Researcher: The target is the succinate dehydrogenase iron-sulfur subunit: MKLTLEIWRQAGPTQEGKFETVQVDDAAEQMSILELLDHVNDRLIEEGTEPYAFASDCREGICGTCGLLVNGRPHGPGQNTPACQQRLFQFKDGDTIKLEPFRSAAYPVIKDMIVDRAKLDHVMEQGGYVSMDAGTAPDADTLHVNHETSEYALDHAACIGCGACVASCPNGAAHLFTGAKLVHLSLMPLGKEERGRRARNMVDDLEQNFGHCSLYGECADVCPAGVPLTAVSAVTRERARAAFRGKDD

The starting minibinder is: QPEELRRLLIEKFDEDDDYYNLALHLFLTFAKYLDEDTIKRVKEAIENAKTPEEAFYIVKEILRKKEEENN

Here is the predicted structure of the unmutated complex.
């Protein structure tokens, strides 16, 4: 199939970027967006032109590393599908496809389509980590407890950490991400005090480093893992519990 | 008051519903639009709703329309 690509080029975080136009006459419909970029890069390398930088790892939809805007939508047109799994048969012969980095104040561009998502990692460092540091059992015991899997847990704790929710939000809010990770935290076999401390620290970090959540719902719409908007309630529940019991309960 | 409006939901429905806290979030976000008439409409919506989910979406619509009228 024939495609016109508008691809973002930016040499570094402080340099201006621009869209470059690339014609592709031999794209296969079964290619992913990332495989299309590989195809373009192979040609650029043969021509002696610098390849486009983009984030990739598993390419199986599980690691959360891939992420870019496809025609202005995080990950692309397919619902509940990360960029590495978006296939070209979703487009038509002769289409123009615009490829650019996630756009958020939270995500400075490193190069081309690679952005810095460290702010998400910082939330996790406050309490979202799976290793226990207050005398709780190791990860093997967590798996042995075999928390009853439910539709709630499958839906709300499914976040892969990609950051599409923040990129889609008009305010740059990370409440869907943090809410999903708070649900995950609630499923860990932790003491009540440790769980409460971690949850408080994660929400404090969220409120300091991201935009406010006005419940627009774009985050749930674009989520590749299908995390529902109700995951945001975990953030609100944490704030309400802290207010009733005092801040340091 | 946002917390007072949330308590009306809890008093009417099951206390472990995600929509209670999502509704509190909504009330806090739109606090400056909670004038006397708007609070009355919100309370009526809560009283007439059959589920916390229904209450949340009706209240969200009320508050979004109020925001649009003031912008």
């Amino acid at each position: 199939m024939k495609l016109t690509l508008e691809i973002w080029r930016q040499a570094g975080p402080t340099q201006e970027g621009k869209f470059e136009t690339v014609q592709v006459d031999d794209a296969a419909e079964q290619m992913s967006i990332l495989e299309l970029l590989d195809h373009v890069n192979d040609r650029l390398i043969e021509e002696g032109t610098e390849p486009y930088a983009f984030a990739s790892d598993c390419r199986e939809g599980i690691c959360g590393t891939c992420g870019l805007l496809v025609n202005g939508r995080p990950h692309g047109p397919g619902q509940n599908t990360p960029a590495c799994q978006q296939r070209l048969f979703q487009f038509k012969d002769g289409d123009t496809i615009k490829l650019e980095p996630f756009r958020s104040a939270a995500y400075p561009v490193i190069k081309d389509m690679i952005v810095d998502r460290a702010k998400l990692d910082h939330v996790m460092e406050q309490g979202g980590y799976v290793s226990m540091d207050a005398g709780t059992a190791p990860d093997a015991d967590t798996l042995h407890v075999n928390h009853e899997t439910s539709e709630y847990a499958l839906d709300h704790a499914a976040c892969i950490g990609c950051g599409a929710c923040v990129a889609s939000c008009p305010n740059g809010a990370a409440h869907l991400f943090t809410g999903a990770k708070l649900v995950h935290l609630s499923l860990m076999p932790l003491g009540k005090e440790e769980r409460g401390r971690r949850a408080r620290n994660m929400v404090d970090d969220l409120e300091q480093n991201f935009g406010h959540c006005s419940l627009y719902g774009e985050c749930a719409d674009v989520c590749p893992a299908g995390v529902p908007l109700t995951a945001v309630s975990a953030v609100t529940r944490e704030r309400a519990r802290a207010a009733f019991r005092g801040k340091d309960d | 008051q946002p917390e007072e409006l949330r308590r009306l939901l809890i008093e009417k429905f099951d206390e472990d519903d995600d929509y209670y806290n999502l509704a509190l979030h909504l009330f806090l976000t739109f606090a400056k639009y909670l004038d006397e008439d708007t609070i009355k409409r919100v309370k009526e919506a809560i009283e007439n709703a059959k589920t916390p989910e229904e209450a949340f979406y009706i209240v969200k619509e009320i508050l979004r329309k109020k925001e649009e009228e003031n912008n």

Modeller: Every structure, gain, loss and tie described here is computed rather than measured.

Researcher: The first trial is F56S. Binder Phe56, in helix 4, rests against target Leu215. How does this mutation rate?

Modeller: Very harmful, by prediction, so the start remains the reference. No reliable bound arrangement emerges. Small, polar serine probably cannot cover that leucine as the ring does.

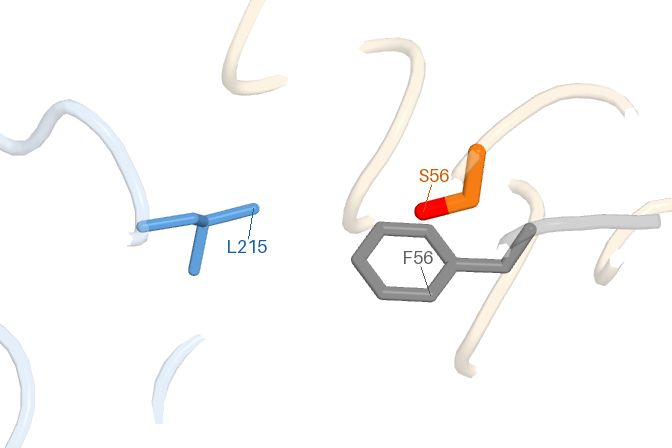
F56S beside target Leu215, with the old side chain gray, the new one orange and the target blue. The close-ups each come from a single predicted structure, whose polar contacts are dashed; the discussion ignores those that don't recur across predictions.

Researcher: Evaluate E3K+K60R. Binder Glu3 has no stable target contact, while Lys60 in helix 4 hydrogen-bonds to target Leu215's backbone. Better, worse or equivalent?

Modeller: A better predicted binder, and the new reference. Arg60 bonds to the backbones of both Leu215 and Tyr216 in a target loop. Binder Phe56 gains target Leu229, and binder Asp16's backbone bonds to target Arg237, though binder Arg64 loses its bond to target Ser214. Lys3 makes no lasting contact, so arginine's extra hydrogen-bond donors are the likelier cause, although neither mutation is isolated.

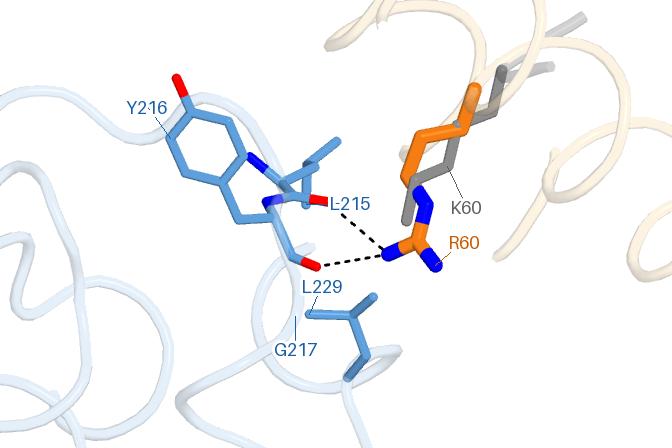
K60R with target Leu215, Tyr216, Gly217 and Leu229.

Researcher: In binder helix 2, Asp18 hydrogen-bonds to target Tyr152 and Ser233 and forms a salt bridge with Arg237. Binder Leu26 and Phe30 touch target Leu215 and Ser214, respectively. True or false: D18H+L26M+F30L binds less tightly than the reference.

Modeller: True, far less tightly in the prediction, with no dependable pose. Losing aspartate's charge may matter, but the three effects cannot be separated.

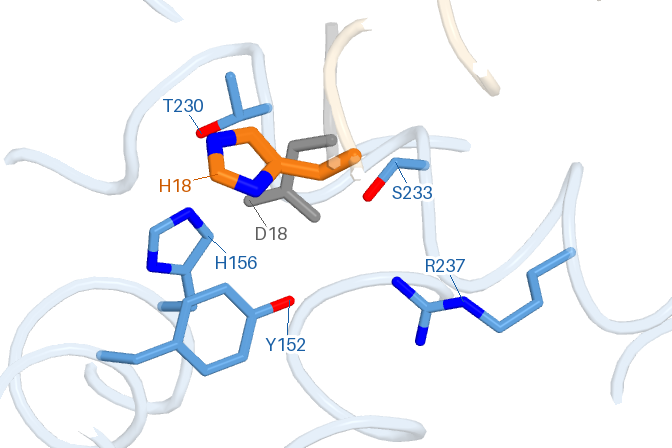
D18H with target Tyr152, Ser233 and Arg237.

Researcher: Rate R6H+D18P. Binder Arg6 only grazes target Phe244, while Asp18 holds that polar network.

Modeller: Harmful, the prediction says. His6 has no steady partner. Pro18 still meets target Tyr152 and Thr230 and bonds through its backbone to Ser233, but the salt bridge disappears, and binder Asp16 and Asn21 lose contacts. The thinner network plausibly explains the drop.

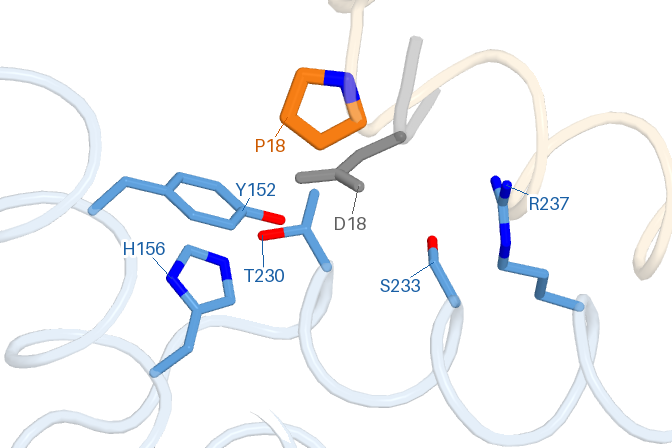
D18P with target Tyr152, Thr230, Ser233 and Arg237.

Researcher: D18T+H25F replaces Asp18 along with binder His25, which lies against target Leu215 and hydrogen-bonds to Thr236 and the Cys213 backbone. Better, worse or equivalent?

Modeller: A far worse predicted binder, without a convincing placement. Threonine lacks the charge, and phenylalanine is bulkier than histidine; either could contribute.

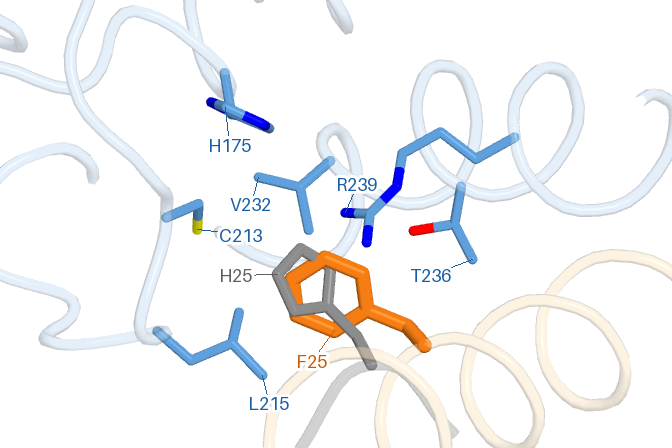
H25F with target Cys213, Leu215 and Thr236.

Researcher: D18M+L22S+F56V changes Asp18, Phe56 and binder Leu22, which nestles among target Leu215, Leu229, Thr230, Val232 and Ser233. True or false: binding weakens.

Modeller: True, it is expected to weaken greatly, and the complex is too uncertain to describe. Removing a salt bridge and shrinking two hydrophobic side chains probably leaves too little support.

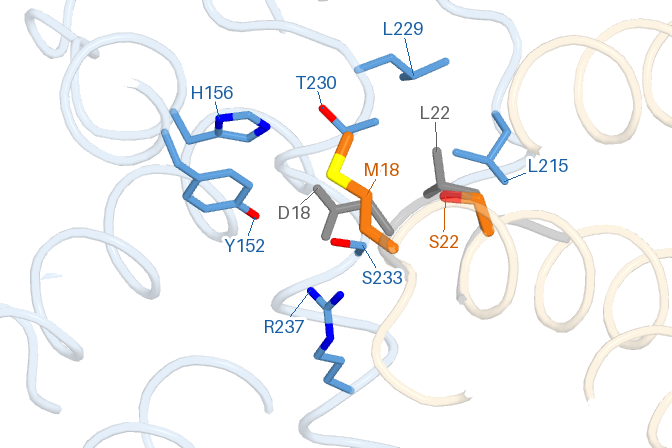
D18M+L22S laid onto the earlier design's pose, with target Tyr152, Leu215 and Arg237.

Researcher: How would you rate I10R? Binder Ile10, in helix 1, has no consistent target contact.

Modeller: Most likely neutral, as modelled, so the reference keeps isoleucine. Arg10 does not engage the target either, which may explain the tolerance.

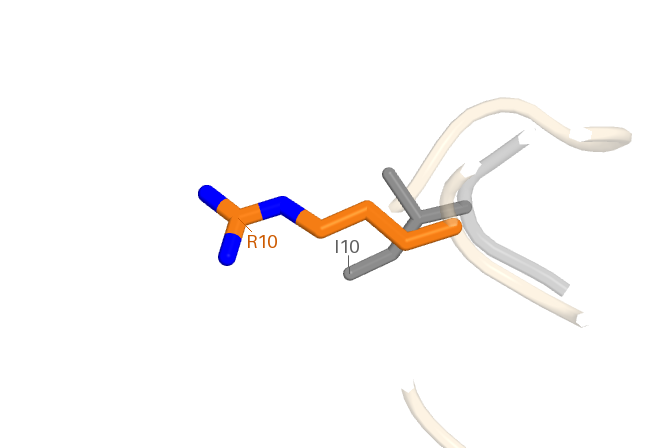
I10R, with no target residue near enough to draw.

Researcher: Evaluate R60I, replacing the binder arginine that bonds to the target's Leu215 and Tyr216 backbones.

Modeller: Predicted binding is far worse. Ile60 touches Leu215, but its side chain cannot donate hydrogen bonds, and binder Leu22 and Phe56 both lose target Leu229. This loop's backbone appears to need a polar partner.

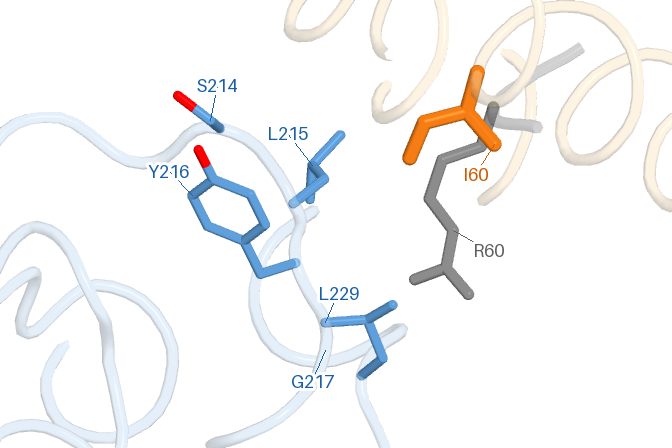
R60I with target Leu215, Tyr216 and Leu229.

Researcher: D18H+F56R replaces the binder's acid facing target Arg237 and its ring against target Leu215 and Leu229. True or false: it binds less tightly.

Modeller: True, by a wide computed margin, and no trustworthy pose results. A lost salt bridge and a charge on a hydrophobic patch could both hurt.

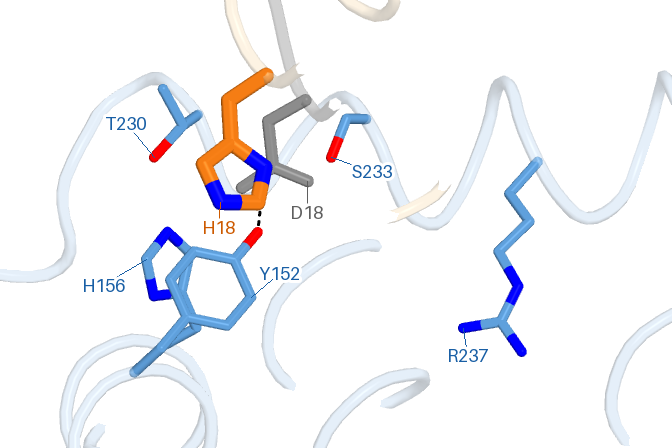
D18H with target Tyr152, His156 and Arg237.

Researcher: Rate D16L+D18G. Both binder aspartates engage target Arg237, Asp16 through its backbone from a loop.

Modeller: Strongly harmful, according to the prediction. Leu16 has no stable contact, Gly18 merely brushes target Thr230, and binder Asn21 also loses Arg237. Stripping this polar patch is the likely cause, and glycine may also loosen the helix.

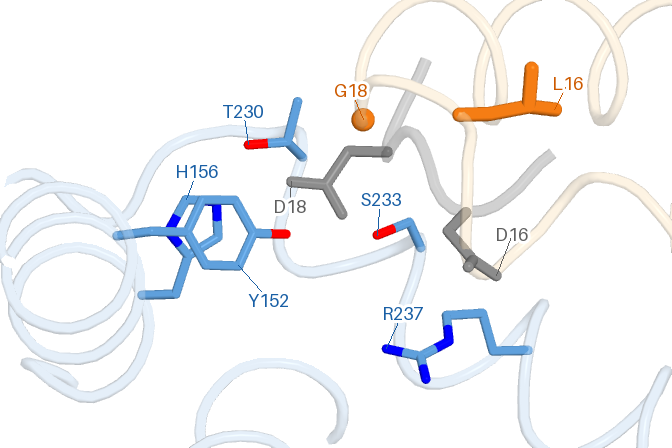
D16L+D18G with target Tyr152, Thr230 and Arg237.

Researcher: L22V shortens the binder leucine lying between target Leu215 and the helix carrying Val232 and Ser233. Better, worse or equivalent?

Modeller: Far worse as modelled, with no credible bound position. Valine is still hydrophobic, but it branches nearer the backbone and probably cannot fill the same space.

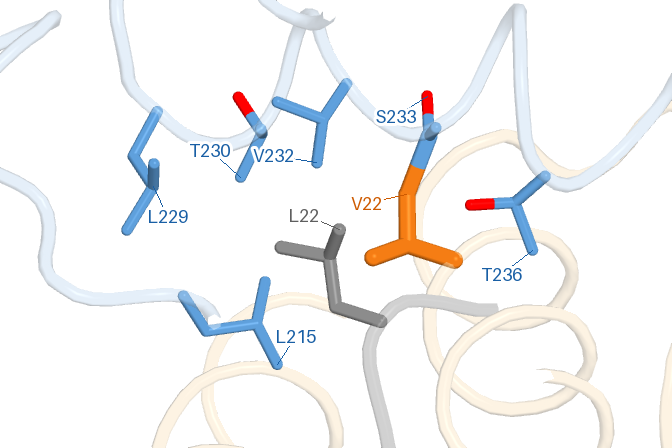
L22V with target Leu215, Leu229, Val232 and Ser233.

Researcher: Binder Arg64, in helix 4, only skims target Tyr216. True or false: R64H binds less tightly than the reference, still E3K+K60R.

Modeller: False; it is predicted to bind more tightly and becomes the reference. His64 sits against Tyr216 and hydrogen-bonds to target Ser214's backbone, while binder Arg60 adds packing against target Leu215. The compact ring seems to fit this loop better than a long, flexible chain.

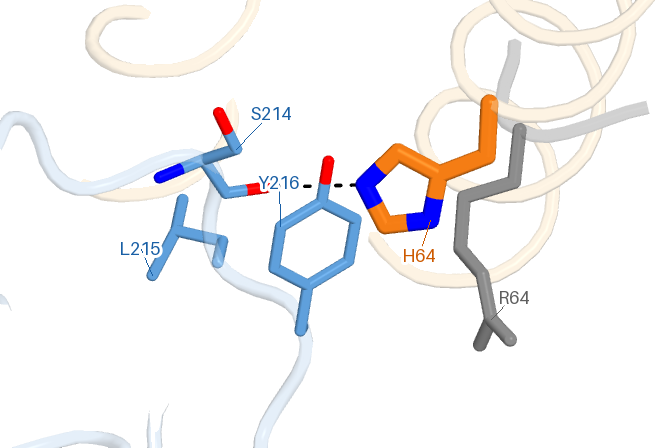
R64H with target Ser214, Leu215 and Tyr216.

Researcher: Rate Y19F+T29G+F56I. Binder Tyr19 contacts target Thr230, binder Thr29 lightly meets target His212 through Ser214, and Phe56 covers the two target leucines.

Modeller: Expected to be very harmful. Phe19 retains Thr230, but Gly29 only grazes His212, Ile56 scarcely reaches target Leu215, and binder Leu22 loses target Leu229. Reduced hydrophobic coverage would agree with F56S, though the other mutations may contribute.

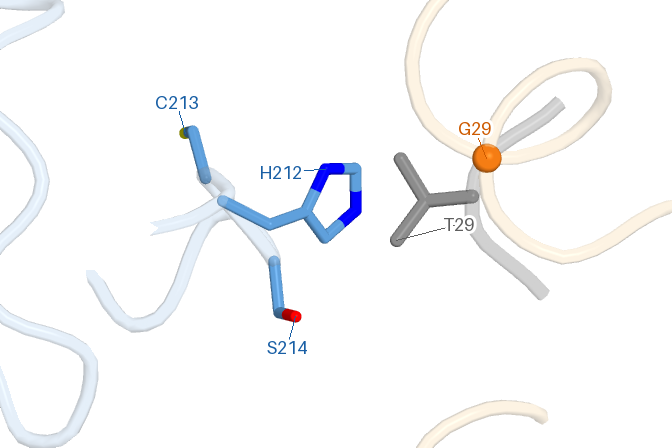
T29G with target His212, Cys213 and Ser214.

Researcher: Evaluate R6Y+N21Y+A23V. In this reference, binder Arg6 contacts target Phe244, and binder Asn21 lies against target Ser233, Thr236 and Arg237. Binder Ala23 has no regular target partner.

Modeller: A better binder by prediction, so all three join the reference. Tyr21 keeps asparagine's contacts and extends to target Ala240. Binder Leu24 gains Thr236, although Leu22 loses target Leu229. Neither Tyr6 nor Val23 steadily touches the target, so the ring's broader coverage of the target helix is a plausible, unisolated explanation.

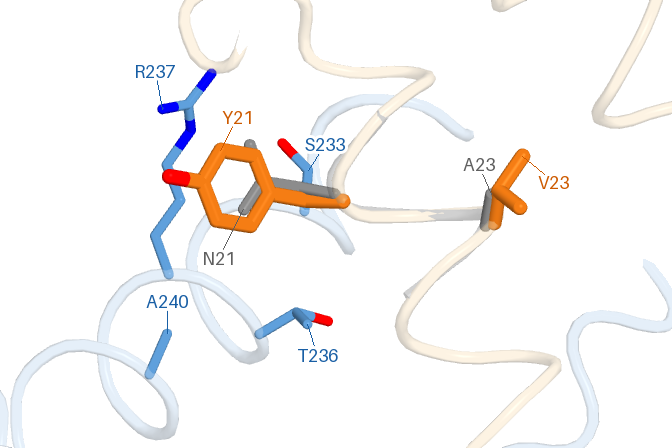
N21Y+A23V with target Ser233, Thr236, Arg237 and Ala240.

Researcher: Binder Leu24 now touches target Thr236, and His25 bonds to that threonine and target Cys213's backbone. True or false: L24S+H25L binds less tightly.

Modeller: False; computed binding is roughly equal, and the reference stands. Ser24 loses its contact, while Leu25 keeps packing against target Cys213 and Leu215 without the hydrogen bonds. Binder Thr29 gains a bond to Cys213's backbone, Asp16 trades its backbone bond for a salt bridge with target Arg237, and Leu22 regains target Leu229. These shifts may compensate.

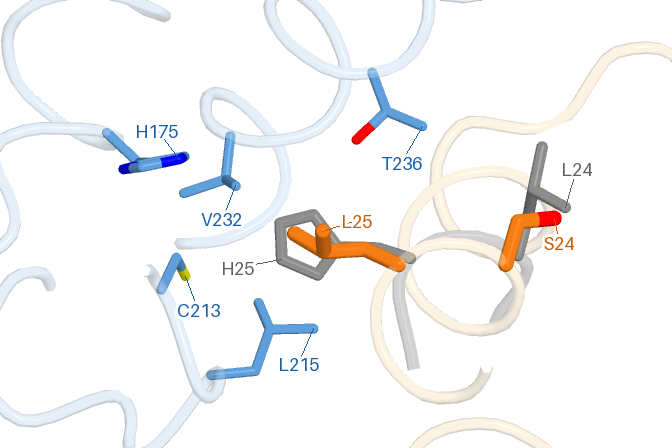
L24S+H25L with target Cys213, Leu215 and Thr236.

Researcher: Which design ranks highest overall?

Modeller: The one carrying E3K+R6Y+N21Y+A23V+K60R+R64H, with a confidently modelled interface and far better predicted binding than the start: QPKELYRLLIEKFDEDDDYYYLVLHLFLTFAKYLDEDTIKRVKEAIENAKTPEEAFYIVREILHKKEEENN

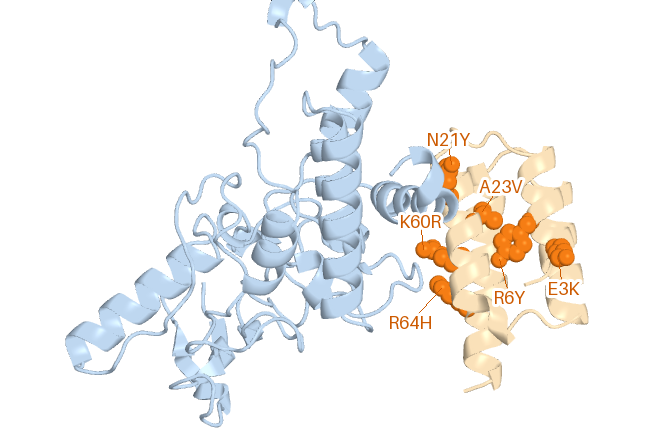
The final complex, with the target pale blue, the binder pale orange and side chains that differ from the start as orange spheres.

Researcher: What does this target want from a binder?

Modeller: The predictions favor a hydrophobic centre with polar contacts on either side, supplied by binder helices 2 and 4. At the centre, binder Leu22 and Phe56 cover target Leu215. On one side, binder Asp18 offers an acid to target Tyr152, Ser233 and Arg237; every variant replacing it fares worse, though always with other mutations present. On the other, binder Arg60 and His64 hydrogen-bond to the target backbone from Ser214 to Tyr216.

Binder Tyr21 may help by reaching target Ala240. Binder position 25 accepts histidine or, alongside Ser24, leucine, so packing there may suffice. The predictions argue against shrinking binder positions 22 or 56, removing the acid at 18, or replacing the donor at 60 with a purely hydrophobic side chain.